Designing a minibinder against MnmD

The target is tRNA (5-methylaminomethyl-2-thiouridine)(34)-methyltransferase MnmD from a Flavobacteriales bacterium.

Target sequence: MKKVADQEWRIEPSADGSPTLYSHHFKSHFHSIHGAIQESEHVFIEHCLQRIGHREITLIEIGFGTGLNALLSLIFAMDNGIHTTYHTYEAFPLPEAIYSQLDYCRLLDCEDLKSSFIQMHASSWDAPLTIGDHLTLVKHQEDFLQADFPEGVHGVYFDAFGPGTQPELWNEEMFERLYGVMEKGAVLSTYSSKGDVRRAMQSVGFEVEKVPGPPGKREMLVAFR

Starting binder sequence: MLKELQEEMEEYGEILAENNEGFFFKRYSKKFEKVYKKYIENGEIEEDRERLLELLEAMIYILFFYFGDVDDLIEKYEKLQ

Computed backbone of the complex, before any changes:
Amino acid sequence: MKKVADQEWRIEPSADGSPTLYSHHFKSHFHSIHGAIQESEHVFIEHCLQRIGHREITLIEIGFGTGLNALLSLIFAMDNGIHTTYHTYEAFPLPEAIYSQLDYCRLLDCEDLKSSFIQMHASSWDAPLTIGDHLTLVKHQEDFLQADFPEGVHGVYFDAFGPGTQPELWNEEMFERLYGVMEKGAVLSTYSSKGDVRRAMQSVGFEVEKVPGPPGKREMLVAFR
Amino acid sequence: MLKELQEEMEEYGEILAENNEGFFFKRYSKKFEKVYKKYIENGEIEEDRERLLELLEAMIYILFFYFGDVDDLIEKYEKLQ
């Protein structure tokens, strides 16, 4: 899965069966599973959704993936009494054999949302799925380059594979299309902090902020219309 | 020991809050407080204790992400298991 970053993975030697062994296990588990959760919380919830000051929010997500961002957004919306209309775009959805094994609801202490999470994956394409008073999910099985985005967008989760993998998504044309549907003051966030990406966003009119990463983590970009 | 560790983590949580970060940390910490109250009232049963440990672990993962060097917290957590 593209959200699992393992480039700094290492097994450090330990001389005894001390707490150091358990510390290495903890850090190893963080890099494989919890790191993806923490990055999504930081990038998309803390620095996108939370920075939108509306009680009724329209979101675009580029890349549904495992559904993690939608689940985190539901949790945030429930806790804050807001409603999100969540438009997500995915060309290659996960099969049931994969998404049924995702253990996010246990890891996020929200087992009461397990059936809702499964419905996010299993629900019909191009039709709204309403979860309580807090989320209306509309899944679009489309190529991002050809997608017809809604108007009046308050936030964009730009969660595509990186510019080294999918350079065709990280260009002025794509950002111009997103800019065109975003409200003034709307927020777009993404993992990448590459200079070419920042310049492409700026060229179409975004005000771009670099958000310093935590120690050992890369910086990210937050773009405002 | 459980509560003392949670209180130590809260010092880190205050730093996150100063930067408008740590929404999920605060969420887990509030849940810990509710479960801890029940834990004490119910005679410290193992089911409640296991729930408290899970919440502490979730909190540590967030602190590790933001601060990197929290080995003392991880060590204290592992000793409580």
């Amino acid at each position: 899965m593209k959200k699992v970053a393992d480039q700094e993975w290492r097994i450090e030697p330990s001389a005894d069966g001390s707490p150091t062994l358990y510390s290495h296990h903890f850090k190893s588990h963080f890099h494989s599973i919890h790191g993806a959760i923490q990055e999504s919380e930081h990038v998309f919830i803390e620095h996108c959704l939370q920075r939108i000051g509306h009680r009724e929010i329209t979101l675009i997500e580029i890349g549904f993936g495992t559904g993690l961002n939608a689940l985190l957004s539901l949790i945030f919306a429930m806790d804050n009494g807001i409603h999100t209309t969540y438009h997500t775009y995915e060309a290659f959805p996960l099969p049931e054999a994969i998404y049924s094994q995702l253990d996010y609801c246990r890891l996020l202490d929200c087992e009461d949302l397990k059936s809702s999470f499964i419905q996010m994956h299993a629900s019909s394409w191009d039709a709204p799925l309403t979860i309580g008073d807090h989320l209306t999910l509309v899944k679009h099985q489309e190529d991002f380059l050809q997608a017809d985005f809604p108007e009046g967008v308050h936030g964009v989760y730009f969660d595509a594979f990186g510019p080294g993998t999918q350079p065709e998504l990280w260009n002025e044309e794509m950002f111009e299309r997103l800019y065109g549907v975003m409200e003034k003051g709307a927020v777009l966030s993404t993992y990448s902090s590459k200079g070419d990406v920042r310049r492409a966003m700026q060229s179409v009119g975004f005000e771009v902020e670099k958000v310093p990463g935590p120690p050992g983590k890369r910086e990210m970009l937050v773009a405002f219309r | 020991m459980l509560k003392e560790l949670q209180e130590e983590m809260e010092e880190y949580g205050e730093i996150l809050a100063e930067n408008n970060e740590g929404f999920f940390f605060k969420r887990y910490s509030k849940k810990f407080e509710k479960v801890y109250k029940k834990y004490i009232e119910n005679g410290e049963i193992e089911e409640d204790r296991e729930r408290l440990l899970e919440l502490l672990e979730a909190m540590i993962y967030i602190l590790f992400f933001y601060f990197g060097d929290v080995d003392d917290l991880i060590e204290k957590y592992e000793k409580l298991q």

All structures and binding outcomes here are computed predictions, and none comes from an experiment.

Q: Is the binder predicted to bind better with E21L than the starting design, which serves as the baseline?

A: Yes, better. In a binder loop, E21 only grazes the target's H42, E46 and H47, whereas leucine rests against E46. Removing a negative charge beside a target glutamate probably relieves repulsion. E21L joins the baseline.

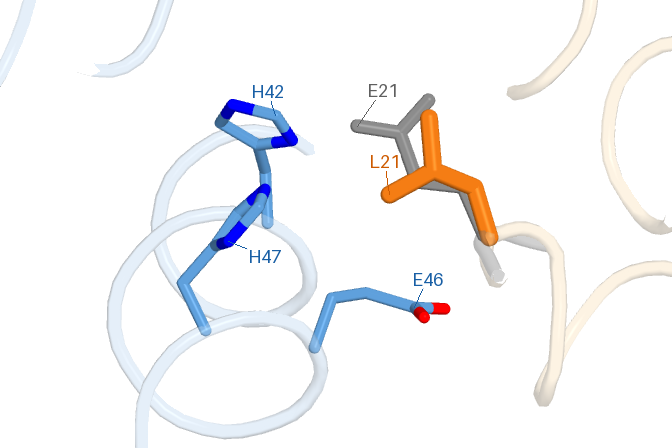
E21L beside the target's H42, E46 and H47, with the old side chain gray, the new one orange and target residues blue. In every panel, a dashed line is a polar contact in that particular model; some don't hold up in repeat predictions, and the text doesn't count them.

Q: Weaker or stronger in the model: the binder with A58I?

A: Much weaker. In helix 3, A58 lightly touches the target's L107. Isoleucine meets the target's H34 instead, and the binder shifts. Its E57 and Y61 find new contacts, but Y61 leaves the target's F26, and F64 and F65 leave the target's F30. A side chain branched so near the backbone may fit poorly here. The baseline stays.

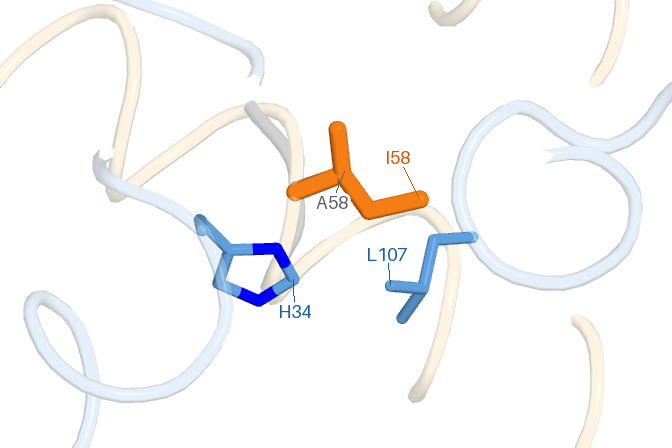
A58I with the target's H34 and L107, the old binder overlaid on the new pose.

Q: If the variant with V70I and Q81V were made, would it be expected to lose grip on the target?

A: No, its predicted grip would tighten. Neither binder position, one in a loop and one at the chain's end, touches the target steadily before or after. The binder's Y61, F64 and F65 even lose contact with the target's F26, K27 and F30, respectively, so the contacts do not explain the gain. Both changes are carried forward.

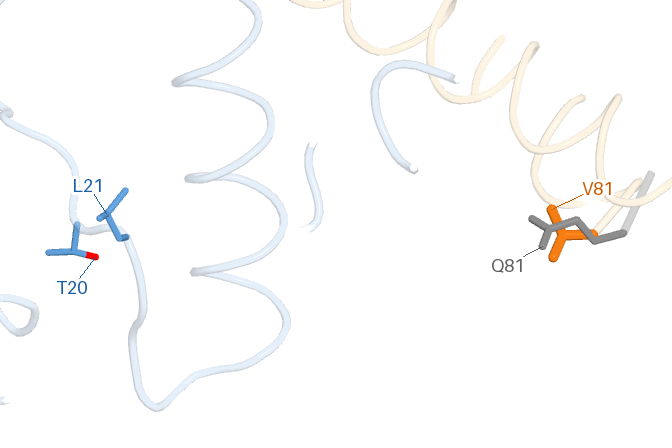
Q81V near the target's T20 and L21.

Q: Does the model have the binder binding better with I60L?

A: No, about the same. I60, in helix 3, has no lasting target contact in this baseline. Leucine reaches the target's F26, as do the binder's Y61 and F64, and F64 regains the target's K27. Leucine suits an aromatic neighbor, yet the added contacts bring no clear benefit. This candidate is set aside.

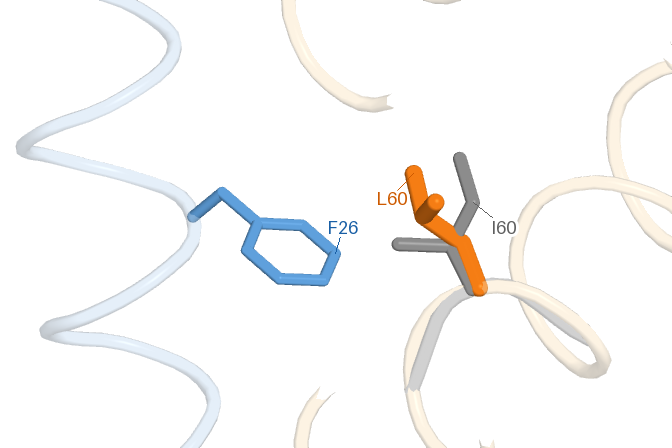
I60L and the target's F26, with the old binder superimposed on the new pose.

Q: Is predicted binding weaker or stronger with E57L?

A: Weaker. The binder's E57, in helix 3, makes no steady contact. Leucine only brushes the target's L21, and the binder moves. A hydrophobic side chain here may encourage a less favorable placement, though the contacts say little. The baseline keeps E57.

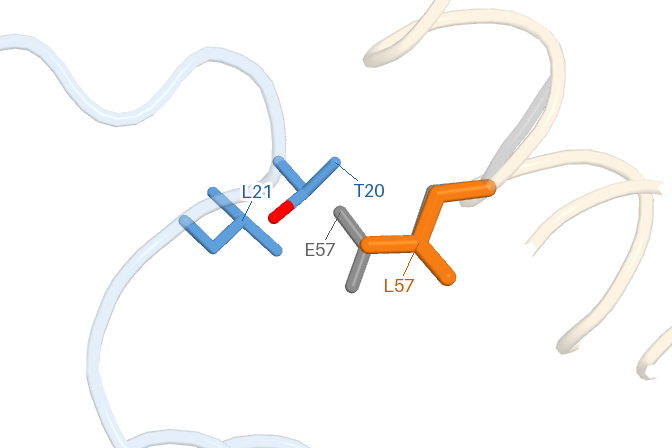
E57L near the target's T20 and L21, the old binder overlaid on the new pose.

Q: Would a variant with Y28V and E57W lose grip in the prediction?

A: Yes, its modelled grip would loosen greatly. In the baseline, Y28 in helix 2 lies against the target's L108, while E57 has no steady partner. The candidate cannot be placed reliably, so its contacts are unknown. Valine may be too short to reach L108, or tryptophan may repeat leucine's problem at 57. Neither change is kept.

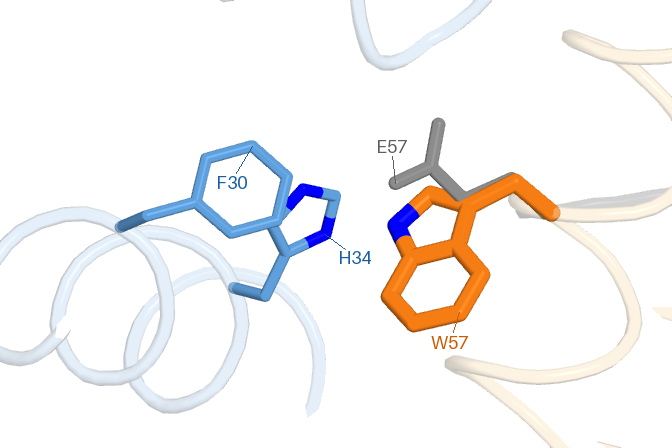
E57W with the target's F30 and H34, the variant overlaid on the earlier design's pose.

Q: Is the binder expected to bind better with L21M and K31L?

A: No, far worse. The baseline's L21 sits against the target's E46 and H47, and its K31, in helix 2, forms a salt bridge with the target's D109 and a hydrogen bond to that residue's backbone. The candidate has no dependable placement. Leucine can make neither of lysine's bonds, so K31L is the likelier cause, although this pair cannot establish that. Both are dropped.

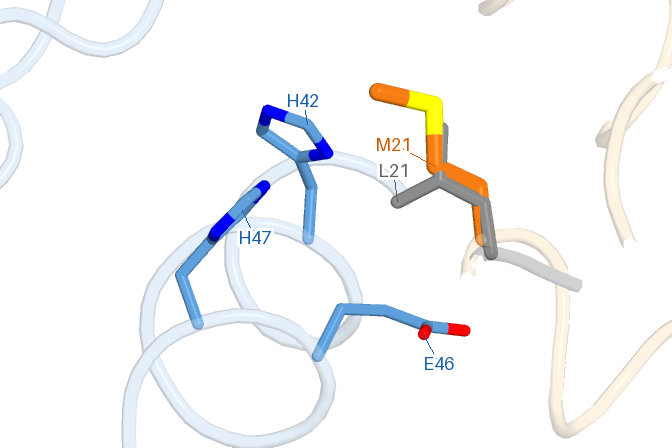
L21M by the target's H42, E46 and H47, the variant superimposed on the earlier design's pose.

Q: Weaker or stronger, as computed: the binder with E54K?

A: Stronger. Neither side chain at this helix 3 position holds a steady target contact, but the binder's Y61 gains contact with the target's F26 and H29, including a hydrogen bond to H29. The charge reversal may suit the approach to the target's acidic D109, which the nearby binder residues R51 and L55 engage. E54K enters the baseline.

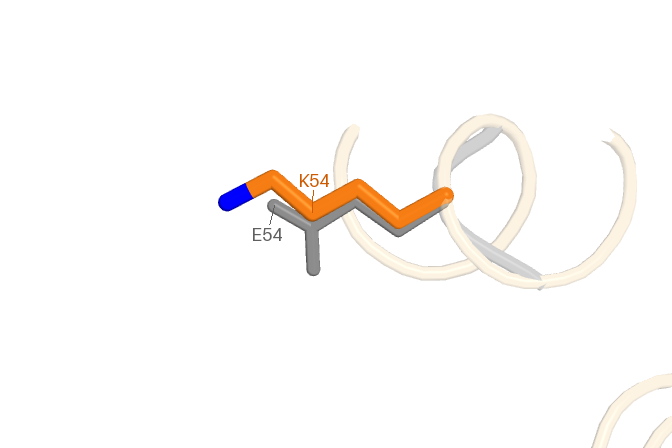
E54K, with the old binder overlaid on the new pose and no target residue near enough to draw.

Q: If E14K, A58L, I60L and I62T were made together, would the binder be expected to lose grip?

A: No, its predicted grip would tighten. Position 14, in helix 1, has no steady contact either way. In helix 3, L58 reaches the target's L108, where alanine only skimmed L107. Position 60 touches the target's F26 before and after. T62 hydrogen-bonds to the target's Q38, whereas isoleucine merely grazed Q38 and E41.

Elsewhere in the binder, Y28 stops leaning on the target's L108 and takes over from R27 in bonding to its backbone, while Y61 gains the target's Q38 and F64 gains F26. A hydrophobic partner for L108 and a polar one for Q38 both make chemical sense, but this candidate cannot apportion the credit. All four changes are carried forward.

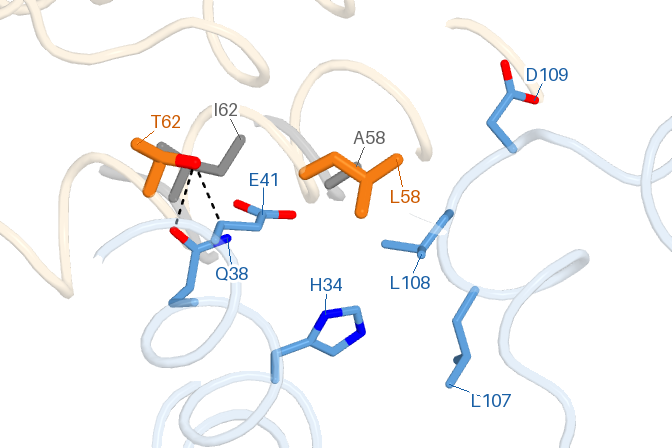
A58L and I62T among the target's H34, Q38, E41, L107, L108 and D109.

Q: Is the binder predicted to bind better with R51K and Y61R?

A: No, worse. Both lie in helix 3. The binder's R51 forms a salt bridge with the target's D109, which the shorter lysine fails to keep. Y61 spans the target's F26, F30, H34 and Q38, while arginine retains only F30 and H34, adding a hydrogen bond to H34. The binder's L55, F64 and F65 also lose contacts, although Y77 gains the target's F26. Losing either the salt bridge or the aromatic ring could account for the decline. The baseline stands.

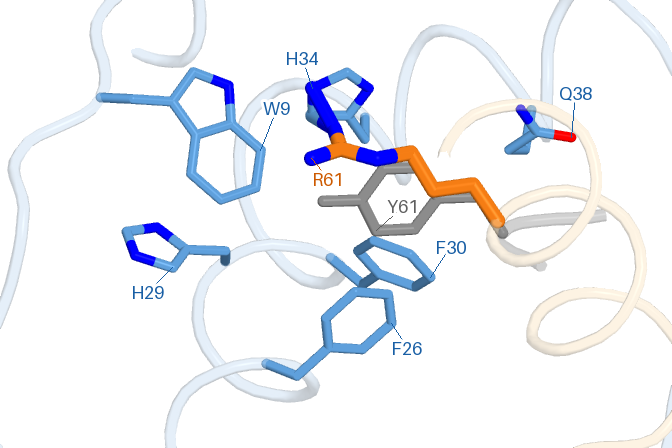
Y61R with the target's F26, H29, F30, H34 and Q38.

Q: Weaker or stronger in the prediction: the binder with E75P?

A: Neither. In helix 4, E75 touches the target's P19, and proline gives up that contact. The salt bridge to the target's K27 passes from the binder's D71 to D69. Proline usually disturbs helices, so its tolerance suggests that this spot contributes little. The change is not adopted.

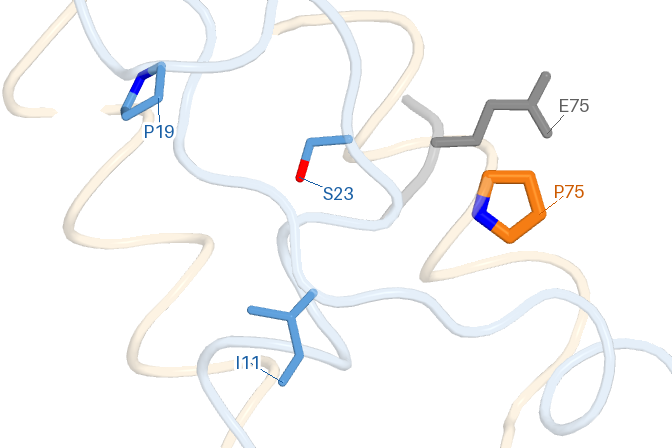
E75P near the target's I11, P19 and S23.

Q: Would the model expect a variant with L21K, L55P, F64Q and D71T to lose grip?

A: Yes, its predicted grip would loosen greatly. The binder's K21 trades leucine's contact with the target's E46 and H47 for a hydrogen bond to H47. P55 hardly reaches the target's D109, which leucine lay against, and the binder's R51 loses its salt bridge there, though K54 moves against D109 and L107. Q64 abandons the target's F26, K27 and F30, and T71 loses the salt bridge to K27. Proline within helix 3 and the missing ring at 64 are plausible causes, but neither is isolated. None is kept.

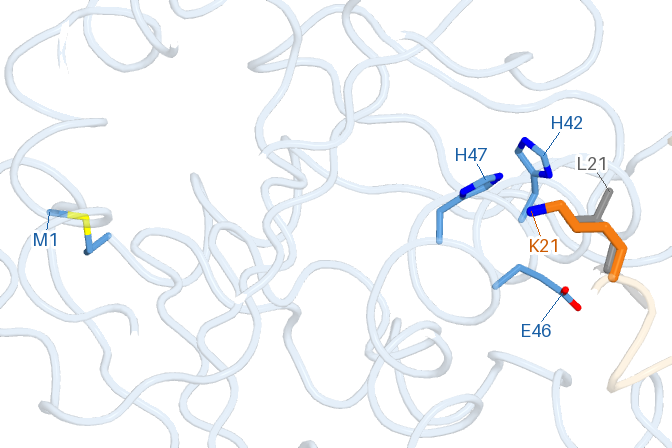
L21K beside the target's H42, E46 and H47.

Q: Is computed binding better with F24R and L58K?

A: No, far worse. The binder's F24, in helix 2, nestles among the target's E41, I45, L72 and I75. Arginine forms a salt bridge with E41 and touches L108, but leaves the three hydrophobic residues. K58 contacts the target's D109 instead of L108. The binder shifts, bringing its F23 onto the target's E41, I45 and I75. Charged side chains probably suit these hydrophobic surfaces poorly, even with a new salt bridge. The baseline is unchanged.

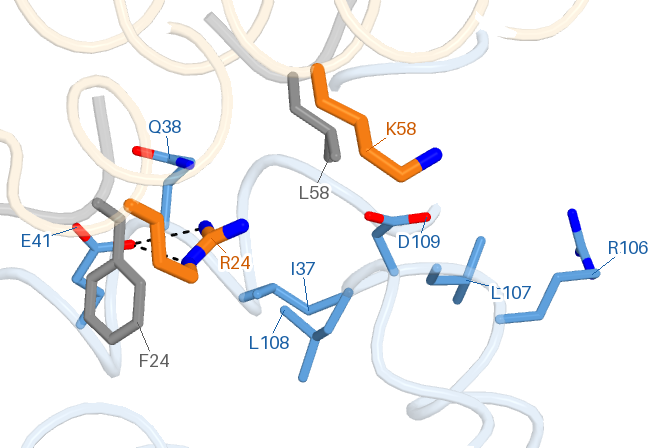
F24R and L58K with the target's Q38, E41, L107, L108 and D109.

Q: Weaker or stronger in the model: the binder with F24I and L58F?

A: Much weaker. The binder's I24 touches the target's E41 and L108 and bonds to E41 through the backbone, but it too leaves I45, L72 and I75. F58 moves from the target's L108 to H34 and L107, and the binder's F23 swaps its backbone hydrogen bond from the target's E46 to E41. Both changes are hydrophobic, so shape appears to matter at one or both positions. Neither is retained.

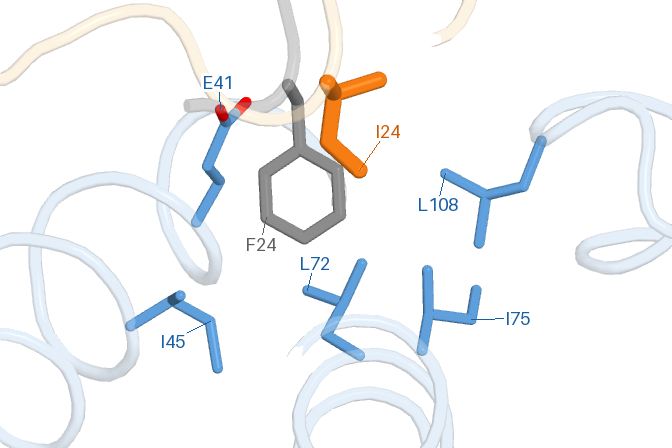
F24I with the target's E41, I45, L72, I75 and L108.

Q: If the L58A variant were made, would it be predicted to lose grip?

A: Yes, its modelled grip would loosen. Alanine gives up leucine's contact with the target's L108 and only brushes Q38 and L107. The binder's Y28 returns to leaning on L108, its K54 loses a hydrogen bond to the backbone of the target's R106, and its Y61 leaves Q38. This lone reversal shows that leucine contributes in the model, perhaps because it reaches L108 without meeting H34 as isoleucine and phenylalanine do. L58 stays.

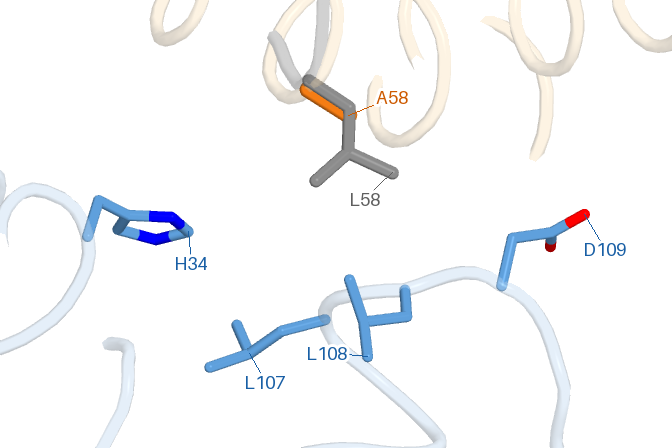
L58A among the target's H34, L107, L108 and D109.

Q: Is the binder expected to bind better with L21M?

A: No, about the same. Methionine touches the target's E46 and H47 more lightly than leucine does, at no clear cost. This suggests that removing glutamate from this binder loop matters more than a snug fit. It also points to K31L in the earlier paired loss, although the baseline differed then. L21 stays.

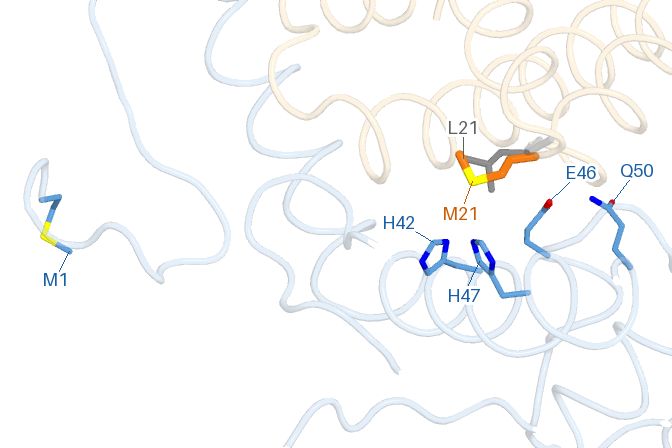
L21M near the target's H42, E46, H47 and Q50.

The best design carries E14K, E21L, E54K, A58L, I60L, I62T, V70I and Q81V. It is predicted to bind far better than the starting design, and its interface is modelled with confidence.

Final binder sequence: MLKELQEEMEEYGKILAENNLGFFFKRYSKKFEKVYKKYIENGEIEEDRERLLKLLELMLYTLFFYFGDIDDLIEKYEKLV

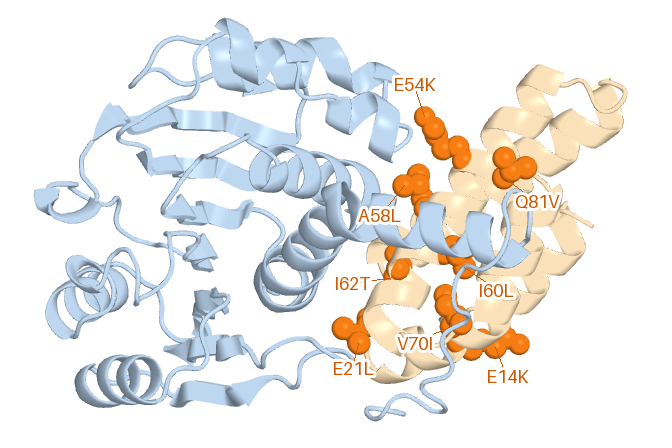
The whole final complex, with the target pale blue, the binder pale orange and side chains that differ from the start as orange spheres.

The predictions favor a binder with aromatic side chains at the core of the interface: F24 against the target's I45, L72 and I75, and Y61, F64 and F65 across the target's F26, F30 and Q38 region. The evidence for these comes from contacts and combined changes. Single changes support leucine at binder position 58, against the target's L108, and leucine or methionine at 21, beside the target's E46.

Around that core, the models favor positive side chains at binder positions 31 and 51 for the target's D109, and lysine over glutamate at 54. The best design also pairs its R27 with the target's D79 and its T62 with Q38, and uses the backbone at 20, 22 and 23 to bond to the target's Q50 and E46, though these are not tested separately.

The predictions argue against glutamate at binder position 21, leucine at 57, and isoleucine or alanine at 58. Less directly, they discourage replacing the core aromatics, giving up the salt bridges to the target's D109, or putting proline in helix 3.